A tryptophan on a β-strand, in the company of several tyrosines, marked the binding site on the target, a DUF427 domain-containing protein.

Target sequence: MTLHDSRKPPGPDHPIAIEPNPKRVQVRFAGRVIADSRQALVLREASYPPVQYVPRGDVDMAALERSRHATTCPYKGEASYFTLNHAGQRAENAVWSYEHPHPAVAAIAGHLAFYPDRVESIEES

Starting nanobody sequence: QLQLVESGGGLVQAGGSMRLSCAASRNIKTYLVGWHRQAPGKQRELVAKILGDKTTYADSVKGRFTISRDNTKNTVYLQMNSLKVEDTAVYYCAADRLDNGPEYWGQGTQVTVSS

Modelled complex:
Amino acid sequence: MTLHDSRKPPGPDHPIAIEPNPKRVQVRFAGRVIADSRQALVLREASYPPVQYVPRGDVDMAALERSRHATTCPYKGEASYFTLNHAGQRAENAVWSYEHPHPAVAAIAGHLAFYPDRVESIEES
Amino acid sequence: QLQLVESGGGLVQAGGSMRLSCAASRNIKTYLVGWHRQAPGKQRELVAKILGDKTTYADSVKGRFTISRDNTKNTVYLQMNSLKVEDTAVYYCAADRLDNGPEYWGQGTQVTVSS
């Protein structure tokens, strides 16, 4: 529907909080550390598990292939996706980014996030 | 890989009731699960969604439809009461683990409401 804005602000029915993660966040895929950051953000949204958003500069972009897949969240905006490919292992659309997030979640611009079941591990230390 | 299989659709008279089931191939306790529908010539629309204990309904079905989940059976239900001809559509179950939009879809089940 292109005739009206379907954007929804966060609120009591769908809260979103974004905070700096003071811990080191490391993401592994196929035996390789593909993200390593002390500047990740933790996004907490409604009843979903927390999500680590890693600055793009702390991600090994050579392991990522841009995907044509895209999704839209009424609260966060349009997500673009990357496929992980390393050492003969492939995880389609395992990484996403809100490149132009809605204002309420503007802090996650320039960050990447990972599906936990499509990577080897996401560790905080 | 999460697989979703809908069942329970069919033909029903207006004013009647029907329950749809969405069976998941694994635990869906932490997923947002939604029912969507698509009538001929129309875009797919969200009907109801459930995340944890919180439910949300489209205005067109509030008070008539109830979404519920049984985590011990990995199944989500849509109870549809006071059905109208306008409810005729293919109904799809969808699951979203991290609120990026539906990640997994079932194949759909037809619901036809006759007058």

All structures and effects on binding described here were computed, not measured at the bench. Residues were numbered sequentially along each chain, with no antibody numbering scheme. Each candidate was built from and compared with the reference, the best design up to that point.

According to the prediction, mutating aspartate 99 to glycine in CDR3 gave far better binding than the starting design, which had no reliable placement on the target. The Gly99 backbone hydrogen-bonded to target Lys76, and shedding a charged side chain may have let the loop settle. This candidate became the reference.

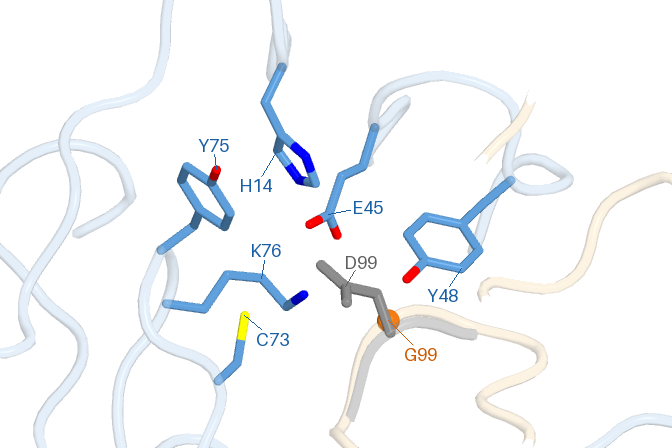
Aspartate 99 to glycine, with the old residue gray, the new one orange, and target residues including Glu45, Tyr48 and Lys76 blue. Each close-up shows one of several predicted models, with close polar atoms joined by dashes; the text goes by what most predictions agree on, which may be fewer bonds.

The candidate combining arginine 97 to glutamine with leucine 98 to tyrosine behaved as an improved binder in the model. Arg97 had rested against target Tyr115 and formed a salt bridge with Asp117, whereas Gln97 only grazed the target. The new tyrosine kept leucine's contacts with target Pro49, Trp96 and Tyr115 and added Val51 and Pro116. Neither mutation could be credited alone, and both were carried forward.

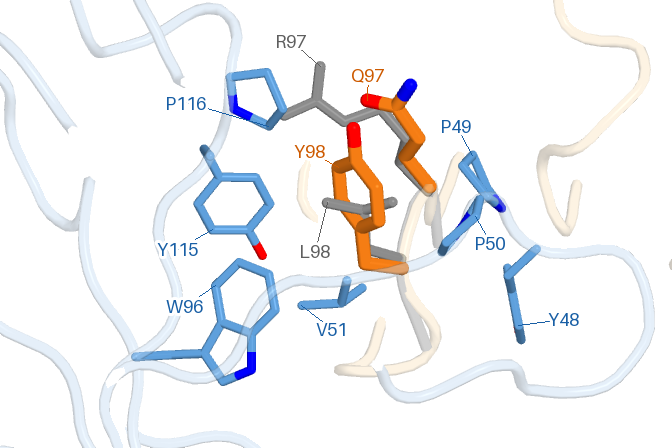
Arginine 97 to glutamine and leucine 98 to tyrosine, near target Pro49, Trp96 and Tyr115.

Asparagine 100 to glycine appeared to impair predicted binding severely. Asn100 had lain against target Trp96 and hydrogen-bonded to the target's Tyr98 and Tyr115. Glycine retained only the backbone hydrogen bond to target Thr71, suggesting that the amide side chain was an important anchor.

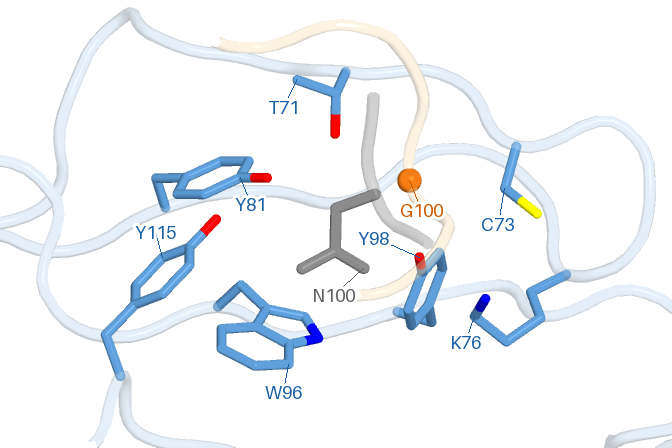
Asparagine 100 to glycine, with target Thr71, Trp96, Tyr98 and Tyr115.

The leucine 32 to tyrosine candidate was predicted to bind worse than the reference. Either side chain at this CDR1 position touched target Tyr48, and binder Asp96 and Glu103 even gained interactions, so the contacts did not explain the decline.

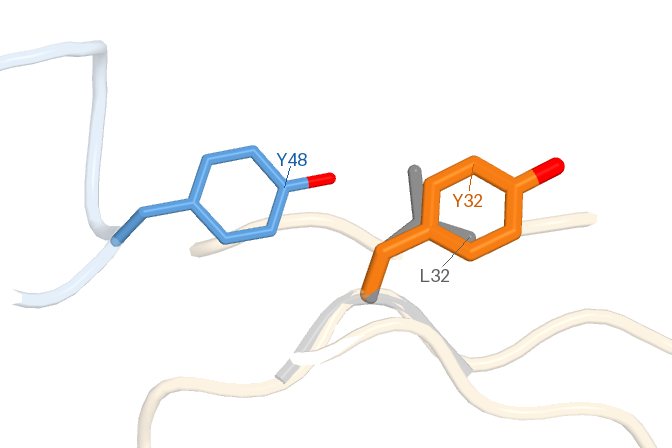
Leucine 32 to tyrosine, beside target Tyr48.

With threonine 30 to isoleucine and glutamate 103 to threonine, the modelled nanobody behaved as a compromised binder. Position 30 stayed against target Pro49. Glu103 had made a salt bridge with target Arg118, a hydrogen bond to His69 and contact with Tyr115, while the shorter, neutral threonine scarcely reached the surface. That loss was a plausible cause, though it was not isolated.

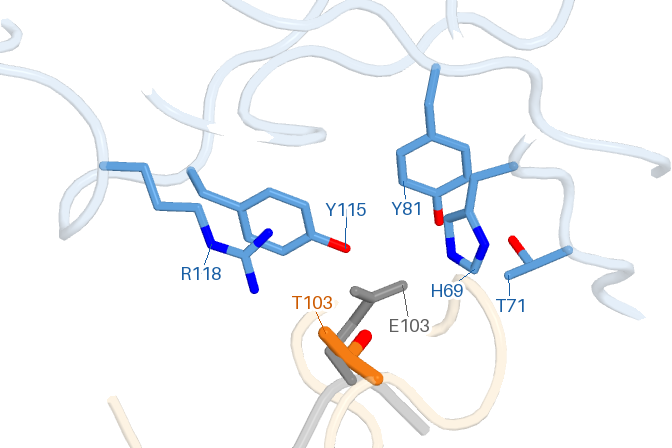
Glutamate 103 to threonine, near target His69, Tyr115 and Arg118.

Glycine 99 to proline together with asparagine 100 to histidine appeared to weaken computed binding greatly. The original pair had hydrogen-bonded to target Lys76, Thr71, Tyr98 and Tyr115, but this candidate could not be placed reliably. Proline restricts the backbone and histidine is bulkier than asparagine, so either might have disrupted the loop.

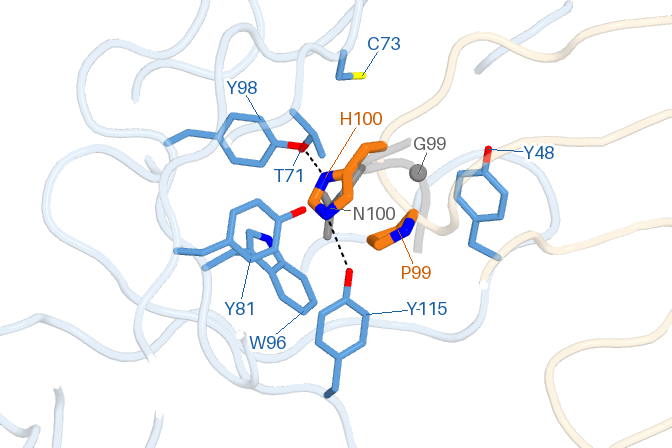
Glycine 99 to proline and asparagine 100 to histidine, with target Tyr48, Thr71 and Trp96.

According to the prediction, the candidate carrying threonine 30 to aspartate and leucine 51 to isoleucine bound worse than the reference. Asp30 still met target Pro49, and Ile51 in CDR2 kept target Tyr48 while adding Ser47. The contacts offered no clear explanation, although a charge beside nonpolar proline may have been costly.

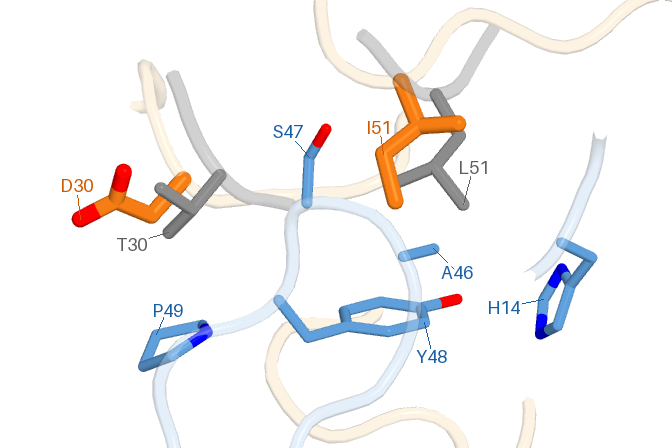
Threonine 30 to aspartate and leucine 51 to isoleucine, along target Ser47, Tyr48 and Pro49.

Pairing threonine 30 to tyrosine with glycine 52 to glutamine yielded a poorer binder in the model. Tyr30 remained on target Pro49, and Gln52 leaned on target Ser47, which glycine had only brushed. The extra contact brought no benefit, for reasons that were not evident.

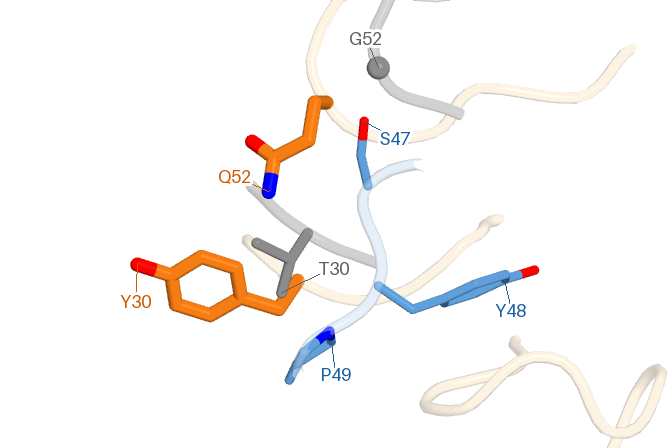
Threonine 30 to tyrosine and glycine 52 to glutamine, beside target Ser47, Tyr48 and Pro49.

Leucine 51 to tyrosine with tyrosine 104 to arginine appeared to impair predicted binding. Tyr51 kept target Tyr48, reached Ala46 and hydrogen-bonded to Ser47, but binder Thr30 and Leu32 lost their hold on that same loop. Arg104 replaced a hydrogen bond to target Asp117 with a salt bridge, yet brought positive charge near target Arg118, which lost its pairing with binder Glu103. Either disturbance could have outweighed the gains.

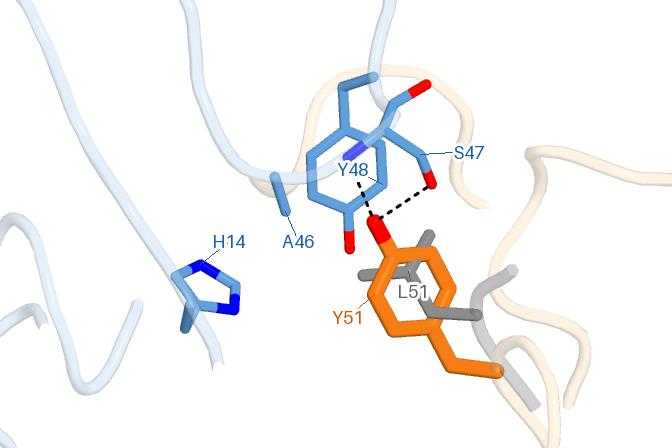
Leucine 51 to tyrosine, with target Ala46, Ser47 and Tyr48.

The candidate with tyrosine 98 to glutamate and asparagine 100 to tyrosine was predicted to bind far worse than the reference, and no dependable complex emerged. Binder Tyr98 had covered a largely nonpolar patch that probably suited a carboxylate poorly. A large ring may also have fitted badly where Asn100 had made its hydrogen bonds.

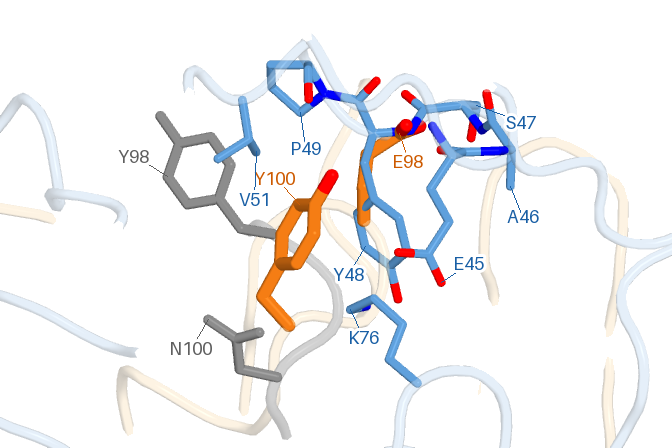
Tyrosine 98 to glutamate and asparagine 100 to tyrosine, overlaid on the reference's pose, with target Tyr48, Pro49, Val51 and Lys76.

With leucine 51 to methionine and asparagine 100 to tyrosine, the modelled nanobody behaved as a badly compromised binder. Its placement was uncertain, so nothing could be said to replace Leu51's contact with target Tyr48 or Asn100's hydrogen bonds. The tyrosine shared with the previous candidate was the likelier cause, although it was never tried alone.

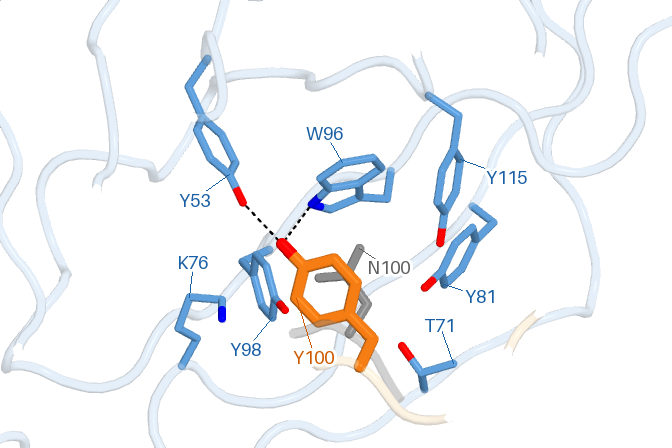
Asparagine 100 to tyrosine, among target Thr71, Trp96, Tyr98 and Tyr115.

Arginine 26 to glycine plus leucine 51 to tryptophan appeared to reduce computed binding. Glycine gave up the salt bridge from CDR1 to target Asp117, while tryptophan spread beyond target Tyr48 onto Ala46 and Ser47. The lost charge pair, the added bulk or both may have been responsible.

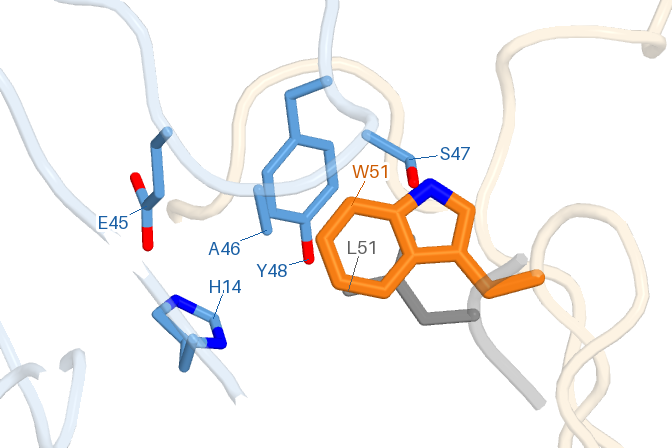
Leucine 51 to tryptophan, near target Ala46, Ser47 and Tyr48.

According to the prediction, the tyrosine 98 to glutamine candidate bound about as well as the reference, which was retained. Gln98 stayed against target Trp96 and Tyr115 but let go of Pro49, Val51 and Pro116. Binder Gln97 and Glu103 gained interactions with target Tyr115, while Glu103 lost its salt bridge. An aromatic ring at binder position 98 thus seemed dispensable.

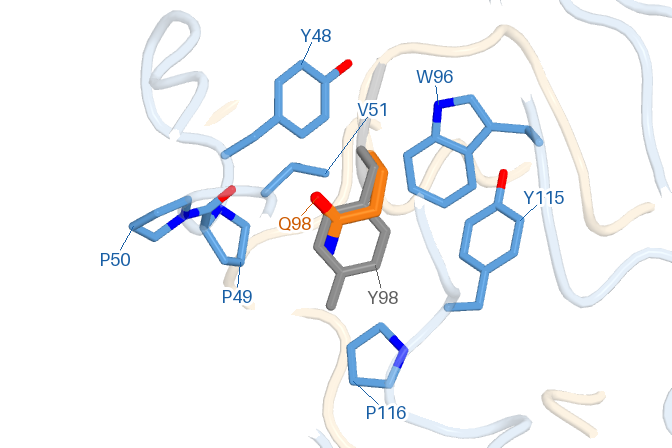
Tyrosine 98 to glutamine, with target Pro49, Val51, Trp96 and Tyr115.

Threonine 30 to tyrosine with asparagine 100 to methionine produced a much weaker binder in the model. Position 30 kept its contact with target Pro49. Met100 nestled against target Thr71, Trp96 and Tyr115 without asparagine's hydrogen bonds, and the backbone bond of binder Gly99 moved from target Lys76 to Tyr48. Nonpolar contact seemed a poor substitute for the amide, though Tyr30 may have contributed.

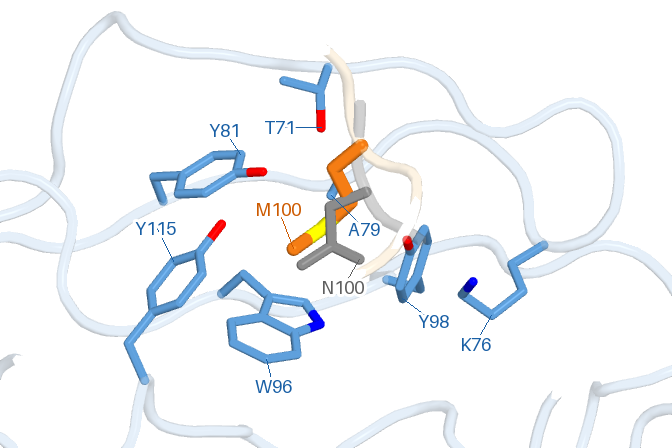
Asparagine 100 to methionine, beside target Thr71, Trp96, Tyr98 and Tyr115.

Tyrosine 98 to leucine together with tyrosine 104 to aspartate appeared to improve predicted binding. Leucine, the starting residue, covered target Pro49, Val51, Trp96 and Tyr115, giving up only Pro116. Asp104 lost tyrosine's hydrogen bond to target Asp117 and found no lasting partner, while binder Gln97 and Glu103 gained interactions with target Tyr115. Those gains had also accompanied Gln98 without benefit, so the contacts did not fully explain the result. This candidate became the reference.

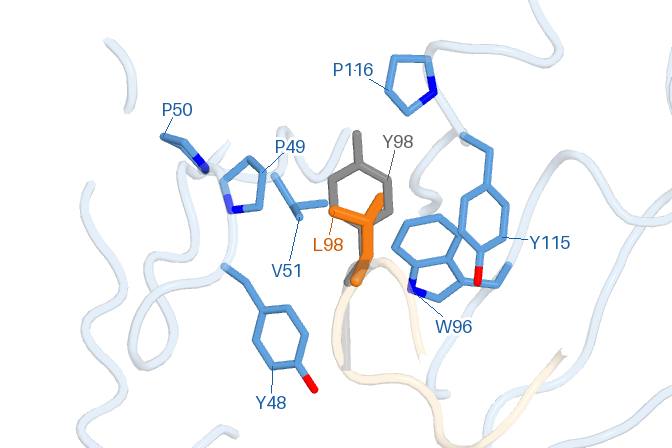
Tyrosine 98 to leucine, among target Pro49, Val51, Trp96 and Tyr115.

The candidate bearing glutamine 97 to leucine and glycine 99 to aspartate was predicted to bind far worse than the reference. Leu97 kept target Tyr115 and added Pro116. Asp99 preserved the backbone bond to target Lys76, formed a salt bridge with it and hydrogen-bonded to His14 and Tyr48, but pressed against the target's negatively charged Glu45. Binder Asp96 and Glu103 lost their hydrogen bonds to target Tyr48 and Tyr115, respectively. Repulsion and crowding at position 99 would fit both this result and the starting design's poor showing.

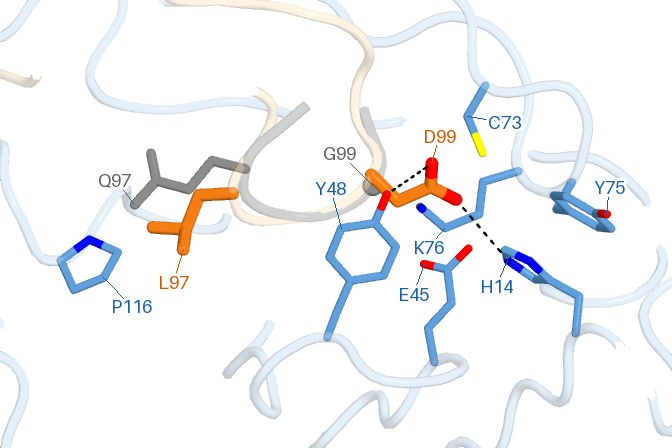
Glutamine 97 to leucine and glycine 99 to aspartate, with target Glu45, Tyr48, Lys76 and Pro116.

The best design overall was the candidate that brought in Leu98 and Asp104. It differed from the start by arginine 97 to glutamine, aspartate 99 to glycine and tyrosine 104 to aspartate, and was predicted to bind far better, through a confidently modelled interface.

Final nanobody sequence: QLQLVESGGGLVQAGGSMRLSCAASRNIKTYLVGWHRQAPGKQRELVAKILGDKTTYADSVKGRFTISRDNTKNTVYLQMNSLKVEDTAVYYCAADQLGNGPEDWGQGTQVTVSS

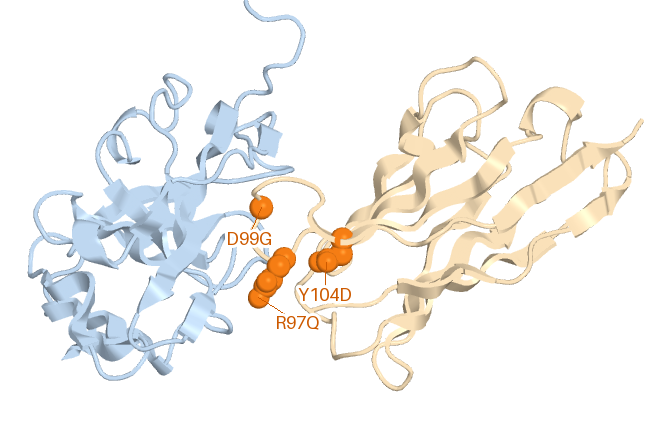
The whole final complex, with the target pale blue, the binder pale orange and the side chains that differ from the start as orange spheres.

The predictions favored an interface carried by CDR3, above all by glycine at position 99, with its backbone bonded to target Lys76, and asparagine at 100, lying on target Trp96 and hydrogen-bonding to the neighboring tyrosines. Leucine at 98 was enough for the nonpolar patch around target Val51 and Trp96, where tyrosine and glutamine were also tolerated. Binder Gln97 and Glu103 engaged target Tyr115, and binder Asp96 hydrogen-bonded to target Tyr48. Position 104 needed no direct contact.

Around that core, the favored design kept the modest side chains of Thr30, Leu32 and Leu51 against target Tyr48 and Pro49, with salt bridges from binder Arg26 and Lys54 to target Asp117 and Asp13, respectively. The predictions argued most strongly against aspartate at 99 and against replacing Asn100. They also disfavored aromatic rings at 30, 32 and 51, although only position 32 was tested alone.